The starting design is a nanobody (VHH) of 125 residues, modelled against the IIB component of a cellobiose-specific PTS system from Thomasclavelia ramosa. Every structure and binding outcome here is a computational prediction, and none comes from an experiment.

Target sequence: MDKIQQIIPKYKRKGFSKMKKIVLLWDTEIPSDFFVEKLIEESEKGSVKCEIQAYSIAEALENRIDADVVLLSPLICFEQIKIERLVRCPVDIIGIGAYALFDVKAILLKAFDAMRKKRI

Starting nanobody: QVQLQESGGGLVQAGGSLRLSCAASGRTSRIAAYGWFRQAPGKEREFVAAIRSSSGKTKYVDSVKGRFTISRDNSKNTVYLEMNSLKPEDTAVYYCGAQLWYTVELHREEKYDYWGQGTQVTVSS

Structure prediction before any mutation:
């Protein structure tokens, strides 16, 4: 069974059927729209409803972040505390391996694992 | 912080063609997708077509497939709807919308964060 599908039943059963908002933050090299679209396609395979935005850390500091989880590129991991002060949702860091290989499954798992652990 | 302005509507005979434009301005770099919707008198707004900003992947409602083409000009932040073989049933106000979030639900009106004012298309028999 797909790791994403193993997690998805828990979210559905516990009222996690709502559309989840995922924000990805990069330094200056924002991930391509194609990469973000692959993340969305992967979530659909697991029958999980999510919405994704990806933008620079600079944009995040100038705008309010409306998300259920924020994932940082490993290249800006030192910004984690700063972002945690700006949001009420979990903030986690994409693993270097998943980042380097553009492993969309691993990135989605990181997002849902972070939401499961809860920030509070 | 996104403004959308439709143009190109008008009166056309059945079987004719029309090209709608949607000019986007403001913080357009964060737009994930654009959509065209339409609303006929007494009916709810319905999905027509959508295009993802960067990949250019498209989605159409079945009733317009083969007749309508959505396209985008990256250099002008403009989205087009080329409507061919128009029918009286295509008569409606056409609205351009923009999504800020990437989603598979390109057809869902509630997933669009910004809307234009609409442009009237009337197809006479």
């Amino acid at each position: 069974m797909d790791k994403i599908q193993q997690i998805i039943p828990k979210y559905k059963r516990k009222g996690f059927s709502k559309m989840k908002k995922i924000v990805l933050l990069w330094d200056t090299e924002i991930p391509s729209d194609f990469f973000v679209e692959k993340l969305i396609e992967e979530s659909e395979k697991g029958s999980v409803k999510c919405e994704i935005q990806a933008y620079s850390i600079a944009e995040a500091l100038e705008n309010r972040i409306d998300a259920d989880v924020v994932l940082l590129s490993p290249l800006i991991c030192f910004e984690q505390i700063k972002i945690e002060r700006l949001v009420r949702c979990p903030v986690d860091i994409i693993g270097i391996g998943a980042y380097a290989l553009f492993d969309v499954k691993a990135i989605l798992l990181k997002a849902f694992d972070a939401m499961r652990k809860k920030r509070i | 912080q996104v403004q959308l302005q439709e143009s190109g509507g008008g009166l056309v005979q059945a079987g004719g063609s029309l090209r709608l434009s949607c000019a986007a301005s403001g913080r357009t770099s964060r737009i994930a997708a654009y959509g065209w919707f339409r609303q006929a008198p007494g009916k709810e707004r319905e999905f027509v077509a959508a295009i993802r900003s960067s990949s250019g992947k498209t989605k159409y409602v079945d009733s317009v497939k083969g007749r309508f083409t959505i396209s985008r000009d990256n250099s002008k932040n403009t989205v087009y709807l080329e409507m061919n073989s128009l029918k009286p049933e295509d008569t409606a106000v056409y609205y351009c919308g923009a999504q800020l979030w990437y989603t598979v639900e390109l057809h869902r009106e509630e997933k669009y964060d910004y809307w234009g004012q609409g442009t009237q298309v009337t197809v006479s028999s």

Residues are numbered sequentially along each chain, without an antibody numbering scheme, and all substitutions are in the nanobody.

The nanobody's CDR3 lies along a target strand. Leu100 hydrogen-bonds through its backbone to target Gln53, and Trp101 covers target Lys21, Val23, Glu51, Ile52 and Gln53. Tyr102 pairs backbone to backbone with target Ile52 and reaches a neighbouring helix, touching Asp33, Val36, Glu37 and Ile40 and hydrogen-bonding to Asp33. Further along CDR3, Val104 meets target Ile40 and Glu44, Glu105 rests on target Met19, and Lys111 forms a salt bridge with target Glu51.

CDR2 faces the helix's acidic residues, with Ser54 at target Asp33, Arg52 and Ser55 at target Glu37, and Lys57 at target Glu41. In CDR1, Arg30 lies against target Tyr55. This design is the first running best.

## Mutant 1: positions 57, 100 and 105

What does p.Lys57Arg/p.Leu100Ser/p.Glu105Tyr do to binding?

Result: Predicted binding is much weaker. No reliable pose emerges, so the new contacts are unknown. Serine could still make Leu100's backbone hydrogen bond to target Gln53, but offers far less nonpolar surface. That may matter, though the three changes cannot be separated here.

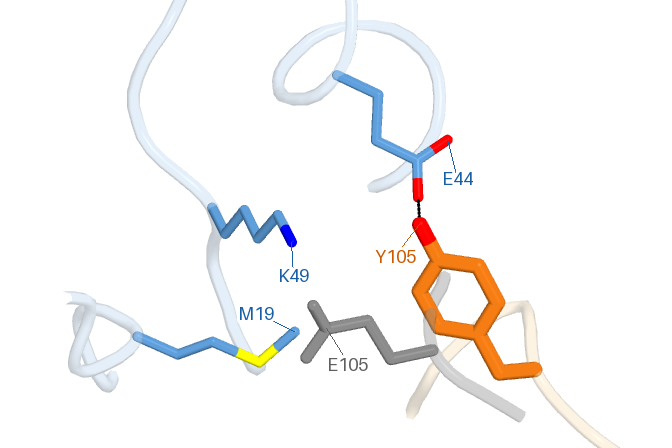
The p.Glu105Tyr site near target Met19, Glu44 and Lys49, with the old side chain gray, the new one orange and target residues blue. Here and below, any dashes link polar atoms that lie close in one sampled model; some don't hold up in repeat predictions, and the text doesn't count them.

## Mutant 2: positions 30, 55 and 101

Each change in p.Arg30Lys/p.Ser55Thr/p.Trp101Phe stays within a chemical family, so how does the design respond?

Result: Predicted affinity decreases sharply, and the nanobody cannot be placed with confidence. Phenylalanine may cover less of the target strands than Trp101 does. Arg30's contact with target Tyr55 and Ser55's hydrogen bond to target Glu37 could also be disturbed.

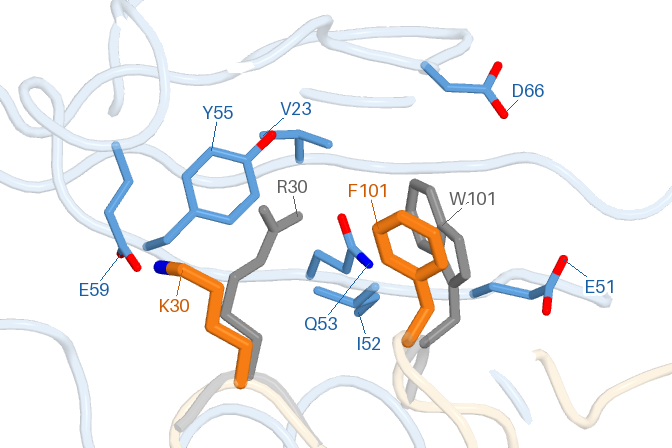
The p.Trp101Phe and p.Arg30Lys sites, overlaid on the earlier pose, with target Val23, Glu51, Gln53 and Tyr55.

## Mutant 3: positions 57, 105 and 108

How does p.Lys57Arg/p.Glu105Tyr/p.Arg108Glu compare with the running best?

Result: Predicted binding is about the same, so the starting design stays. Arg57 keeps the salt bridge to target Glu41 and adds one to Glu37. Tyr105 touches target Phe16 as well as Met19. Glu108, at a position previously without steady contact, pairs with target Lys14 and touches Phe16. These added contacts bring no net predicted gain.

The mutant shares two substitutions with mutant 1, which suggests that Ser100 was the main problem there.

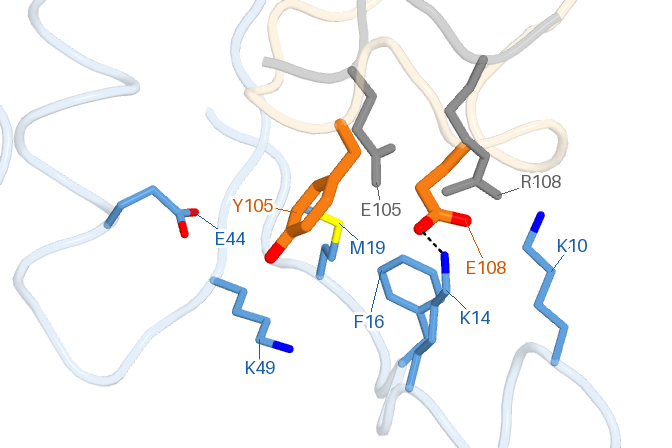
The p.Glu105Tyr and p.Arg108Glu sites with target Lys14, Phe16 and Met19.

## Mutant 4: positions 30, 52 and 102

What follows from the smaller side chains of p.Arg30Ala/p.Arg52His/p.Tyr102Ser?

Result: The set is expected to hurt badly, and it yields no dependable pose. Serine lacks the ring that Tyr102 sets among target Val36, Ile40 and Ile52. Two arginines also disappear from a binder facing an acidic surface. Either loss could contribute.

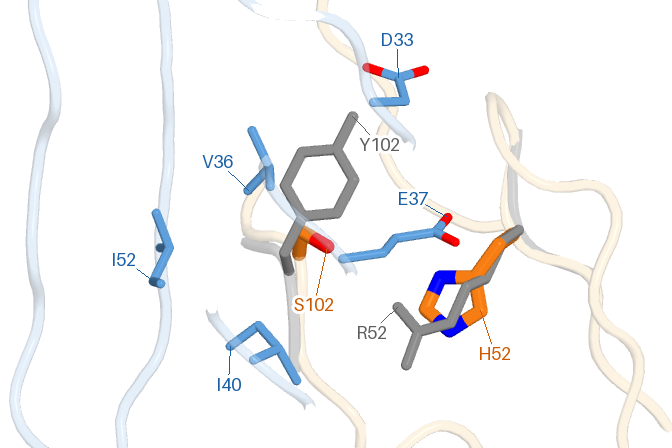
The p.Tyr102Ser and p.Arg52His sites, overlaid on the earlier pose, with target Asp33, Val36, Glu37, Ile40 and Ile52.

## Mutant 5: positions 54, 55 and 104

What happens with the longer side chains of p.Ser54Lys/p.Ser55Tyr/p.Val104Lys?

Result: This combination is predicted to impair binding severely, leaving the pose unresolved. Lysine might seem a natural partner for target Asp33 or Glu44. However, the two serines sit against the target helix, where larger replacements may not fit, and Lys104 would put a charge beside target Ile40.

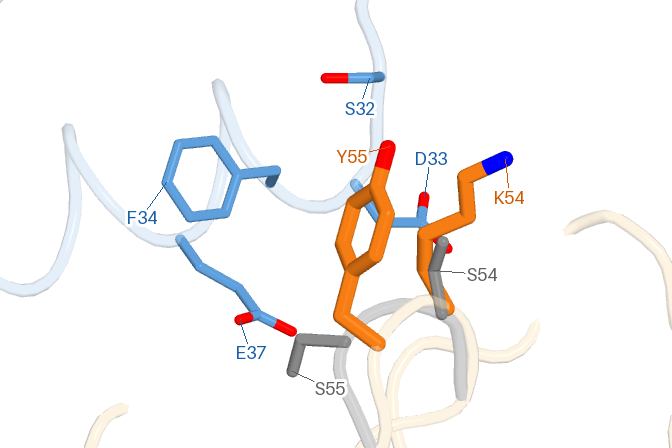
The p.Ser55Tyr and p.Ser54Lys sites, overlaid on the earlier pose, with target Asp33, Phe34 and Glu37.

## Mutant 6: positions 52, 102 and 103

Which way does p.Arg52Ile/p.Tyr102Val/p.Thr103Asn move the prediction?

Result: Predicted affinity falls steeply, with no trustworthy placement on the target. Valine is nonpolar but may be too short to span strand and helix as Tyr102 does. Ile52 also removes a positive charge near target Glu37. The original Thr103 only grazes the target, so its role is unclear.

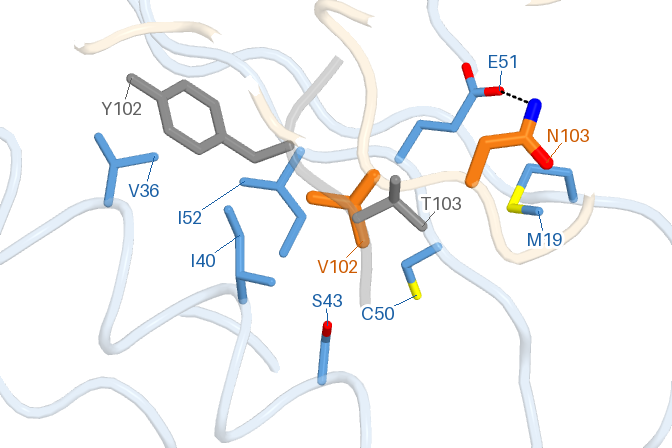
The p.Tyr102Val and p.Thr103Asn sites with target Val36, Ile40, Cys50, Glu51 and Ile52.

## Mutant 7: positions 30, 52 and 54

How does p.Arg30Phe/p.Arg52Asn/p.Ser54Tyr fare, with all its changes outside CDR3?

Result: Binding is predicted to be far weaker, and the complex has no convincing arrangement. An unchanged CDR3 is therefore not enough in the model. Plausible causes are the loss of arginines beside target Tyr55 and Glu37, or crowding by Tyr54 at target Asp33.

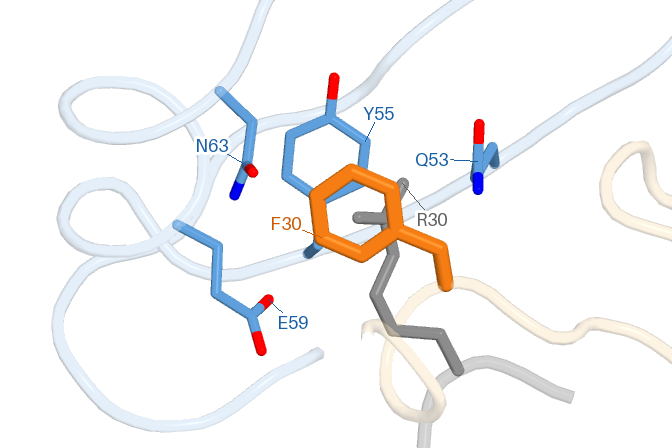
The p.Arg30Phe site with target Gln53, Tyr55, Glu59 and Asn63.

## Mutant 8: positions 57, 101 and 102

What is the effect of p.Lys57His/p.Trp101Leu/p.Tyr102Trp?

Result: A large drop in affinity is predicted, and the binding geometry is uncertain. Leucine offers less surface than Trp101, while tryptophan may be too broad for Tyr102's place against the target helix. Histidine, usually uncharged, is also a poor stand-in for Lys57's salt bridge to target Glu41. None of these explanations is tested alone.

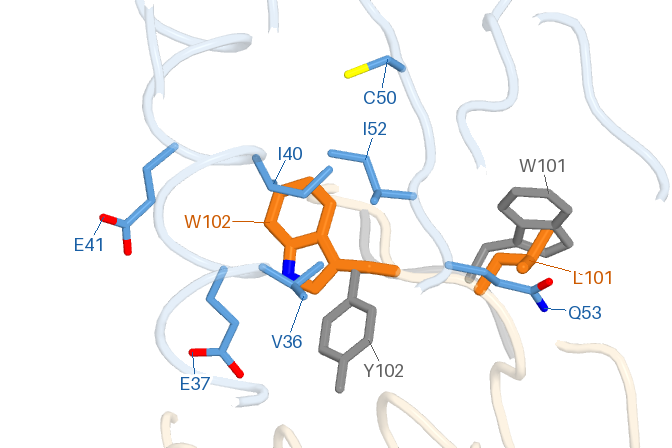
The p.Tyr102Trp and p.Trp101Leu sites, overlaid on the earlier pose, with target Val36, Glu37, Ile40, Ile52 and Gln53.

## Mutant 9: positions 54, 100 and 102

What does the model make of p.Ser54Thr/p.Leu100Phe/p.Tyr102Lys?

Result: The substitutions together are expected to hurt greatly, and no credible pose is found. Lys102 is a reasonable suspect. Although target Asp33 and Glu37 are nearby, it would replace a ring with a flexible, charged chain among the nonpolar target residues Val36, Ile40 and Ile52.

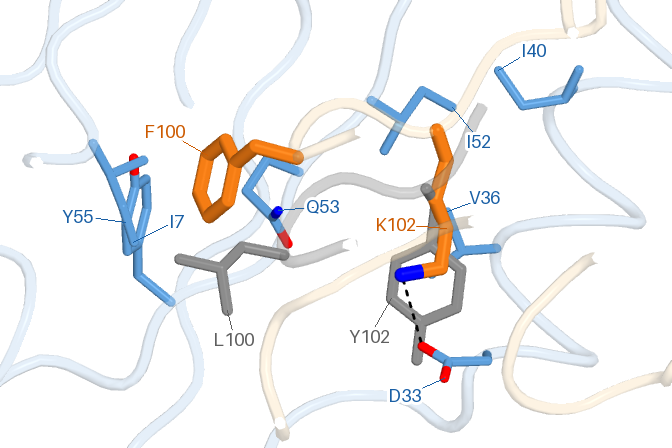
The p.Tyr102Lys and p.Leu100Phe sites with target Asp33, Val36, Ile40, Ile52 and Tyr55.

## Mutant 10: position 30

What does p.Arg30Gln do on its own?

Result: Predicted affinity decreases. Arg30 lies against target Tyr55, whereas Gln30 only brushes target Glu59 and Asn63. Arginine's long reach and flat, charged tip probably suit this aromatic and acidic patch better.

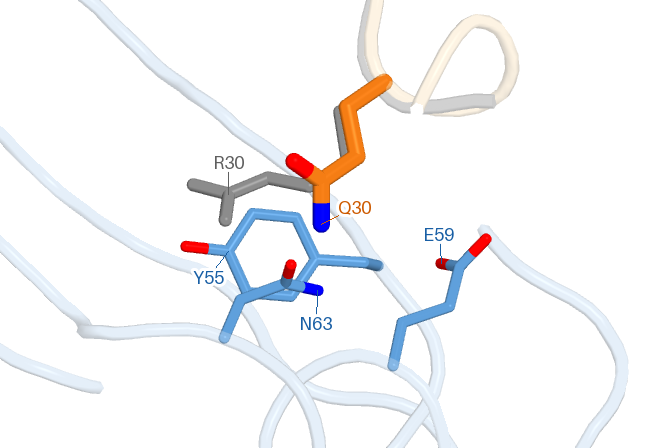
The p.Arg30Gln site, with the earlier binder overlaid on the new pose, near target Tyr55, Glu59 and Asn63.

## Mutant 11: position 57

How does p.Lys57Arg behave when it is the only change?

Result: It is predicted to impair binding. Both lysine and arginine form a salt bridge with target Glu41, so the contacts do not explain the difference. In mutant 3, the accompanying substitutions may have offset this cost.

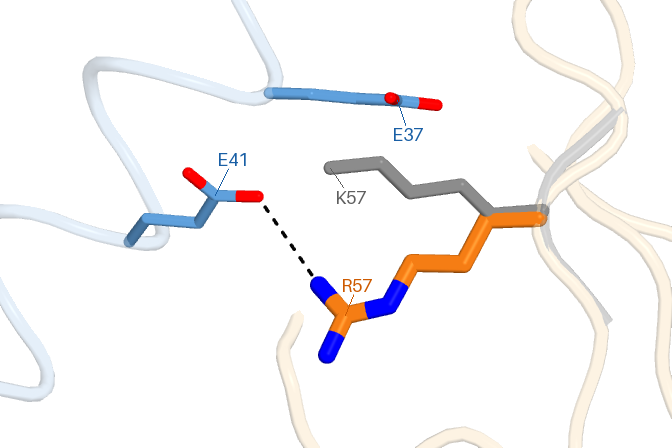
The p.Lys57Arg site with target Glu37 and Glu41.

## Mutant 12: positions 105, 108 and 111

What comes of p.Glu105Tyr/p.Arg108Glu/p.Lys111Arg, all in CDR3?

Result: Predicted binding is stronger, and this mutant becomes the running best. Tyr105 keeps the contact with target Met19 and adds Lys49. Arg111 retains the salt bridge to target Glu51 while also leaning on Met19. Position 108 has no lasting target contact before or after. Better coverage of Met19 may explain the gain, but no single substitution can take the credit.

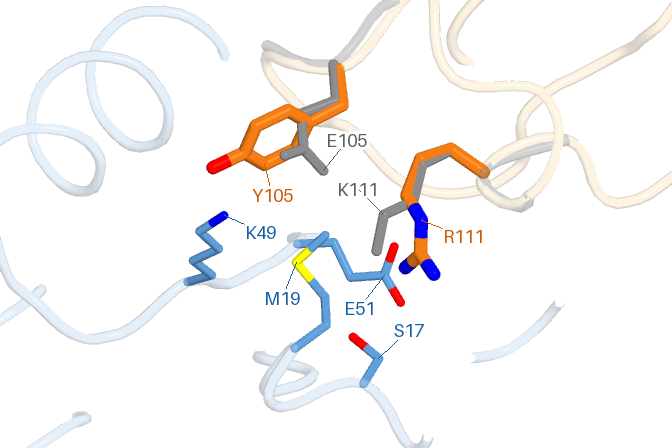
The p.Lys111Arg and p.Glu105Tyr sites, with the earlier binder overlaid on the new pose, near target Met19, Lys49 and Glu51.

## Mutant 13: position 106

What happens when p.Leu106Glu is added to the running best?

Result: Predicted affinity increases, and the substitution is carried forward. Neither leucine nor glutamate holds a steady target contact here. Elsewhere, Arg52 gains a salt bridge with target Glu41, Val104 touches that same residue, and Tyr102 reaches target Gln53. The effect seems indirect, perhaps through how CDR3 settles.

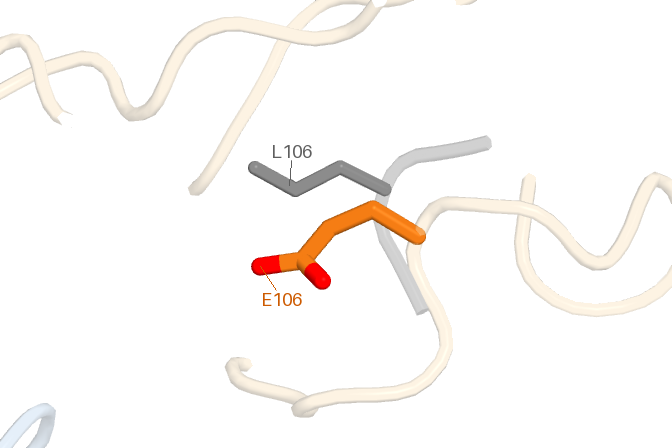
The p.Leu106Glu site, with no target residue close enough to be drawn.

## Mutant 14: positions 54, 100 and 102

How does the running best respond to p.Ser54Thr/p.Leu100Phe/p.Tyr102Phe?

Result: The set is predicted to improve binding, and all three substitutions join the running best. Thr54 adds a hydrogen bond to target Asp33 and a contact with Phe34. Phe100 keeps the backbone hydrogen bond to target Gln53 and lays its ring against Gln53 and Tyr55. Phe102 loses tyrosine's hydrogen bond to target Asp33 but preserves the packing and the backbone pairing with Ile52.

Mutant 9 also carries Thr54 and Phe100, so the contrast points to Lys102 as its liability, although the parent designs differ. At position 102, the ring appears to matter more than the hydroxyl.

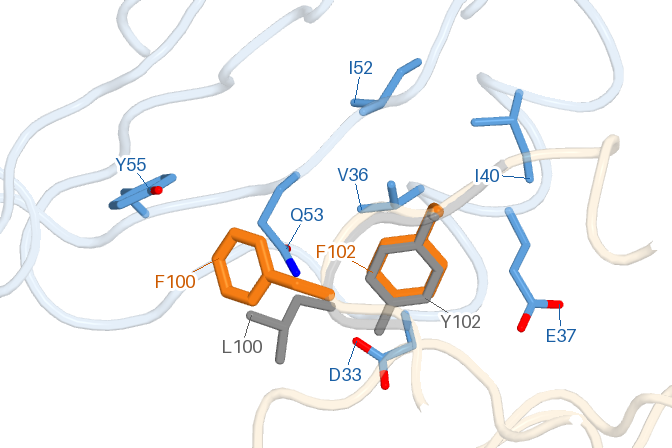
The p.Tyr102Phe and p.Leu100Phe sites with target Asp33, Val36, Ile40, Ile52, Gln53 and Tyr55.

## Mutant 15: position 104

What does the aromatic ring of p.Val104Tyr change?

Result: Predicted affinity is essentially unchanged, and Val104 is retained. Tyrosine still touches target Glu41 and Glu44 but gives up valine's contact with Ile40. Its extra surface may simply compensate for that loss.

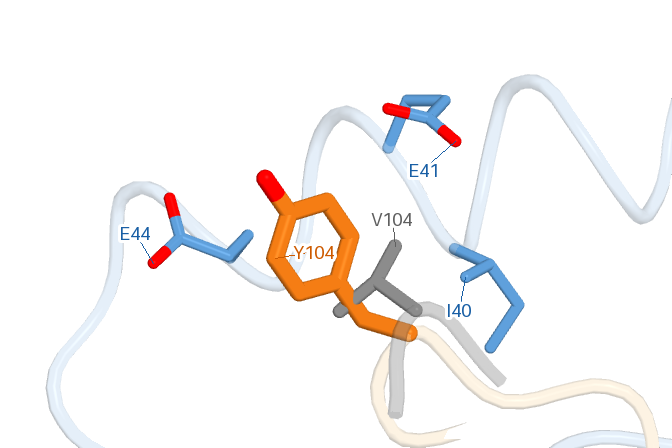
The p.Val104Tyr site with target Ile40, Glu41 and Glu44.

## What this target wants

The best design overall is mutant 14, carrying p.Ser54Thr/p.Leu100Phe/p.Tyr102Phe/p.Glu105Tyr/p.Leu106Glu/p.Arg108Glu/p.Lys111Arg. Its predicted binding is far stronger than that of the start, and its interface is modelled with confidence.

Final nanobody: QVQLQESGGGLVQAGGSLRLSCAASGRTSRIAAYGWFRQAPGKEREFVAAIRSTSGKTKYVDSVKGRFTISRDNSKNTVYLEMNSLKPEDTAVYYCGAQFWFTVYEHEEERYDYWGQGTQVTVSS

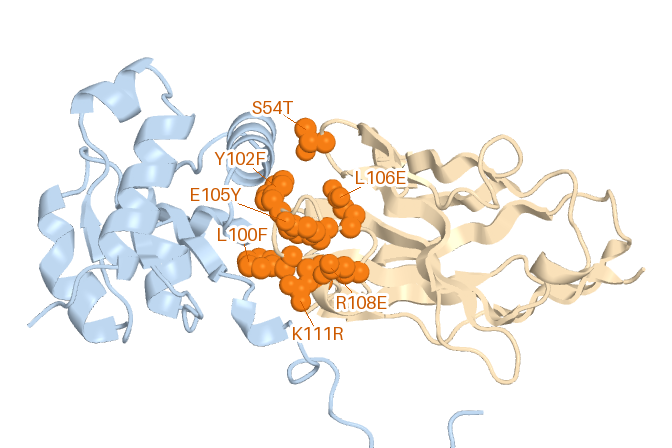
The whole final complex, with the target pale blue, the nanobody pale orange and side chains that differ from the start as orange spheres.

The predictions favor an aromatic CDR3 core of Phe100, Trp101 and Phe102, with backbone hydrogen bonds to target Ile52 and Gln53. Position 102 appears to need a phenylalanine or tyrosine ring against target Val36, Ile40 and Ile52, while position 104 accepts valine or tyrosine.

Around this core, the predictions favor positive charges facing target acids. In the final model, Arg30 pairs with target Glu59, Arg52 with Glu37 and Glu41, Lys57 with Glu41, and Arg111 with Glu51. Small hydroxyl side chains, Thr54 and Ser55, suit target Asp33, Phe34 and Glu37. Tyr105 covers target Met19 and Lys49, Glu108 pairs with Lys49, and Glu106 seems to help indirectly.

The clearest substitutions to avoid are Gln30 and Arg57, each predicted to weaken binding alone. With less certainty, because they are tried only in combination, the predictions also disfavor serine at 100, a smaller residue at 101, serine, valine, lysine or tryptophan at 102, bulky residues at 54 and 55, and the loss of Arg52.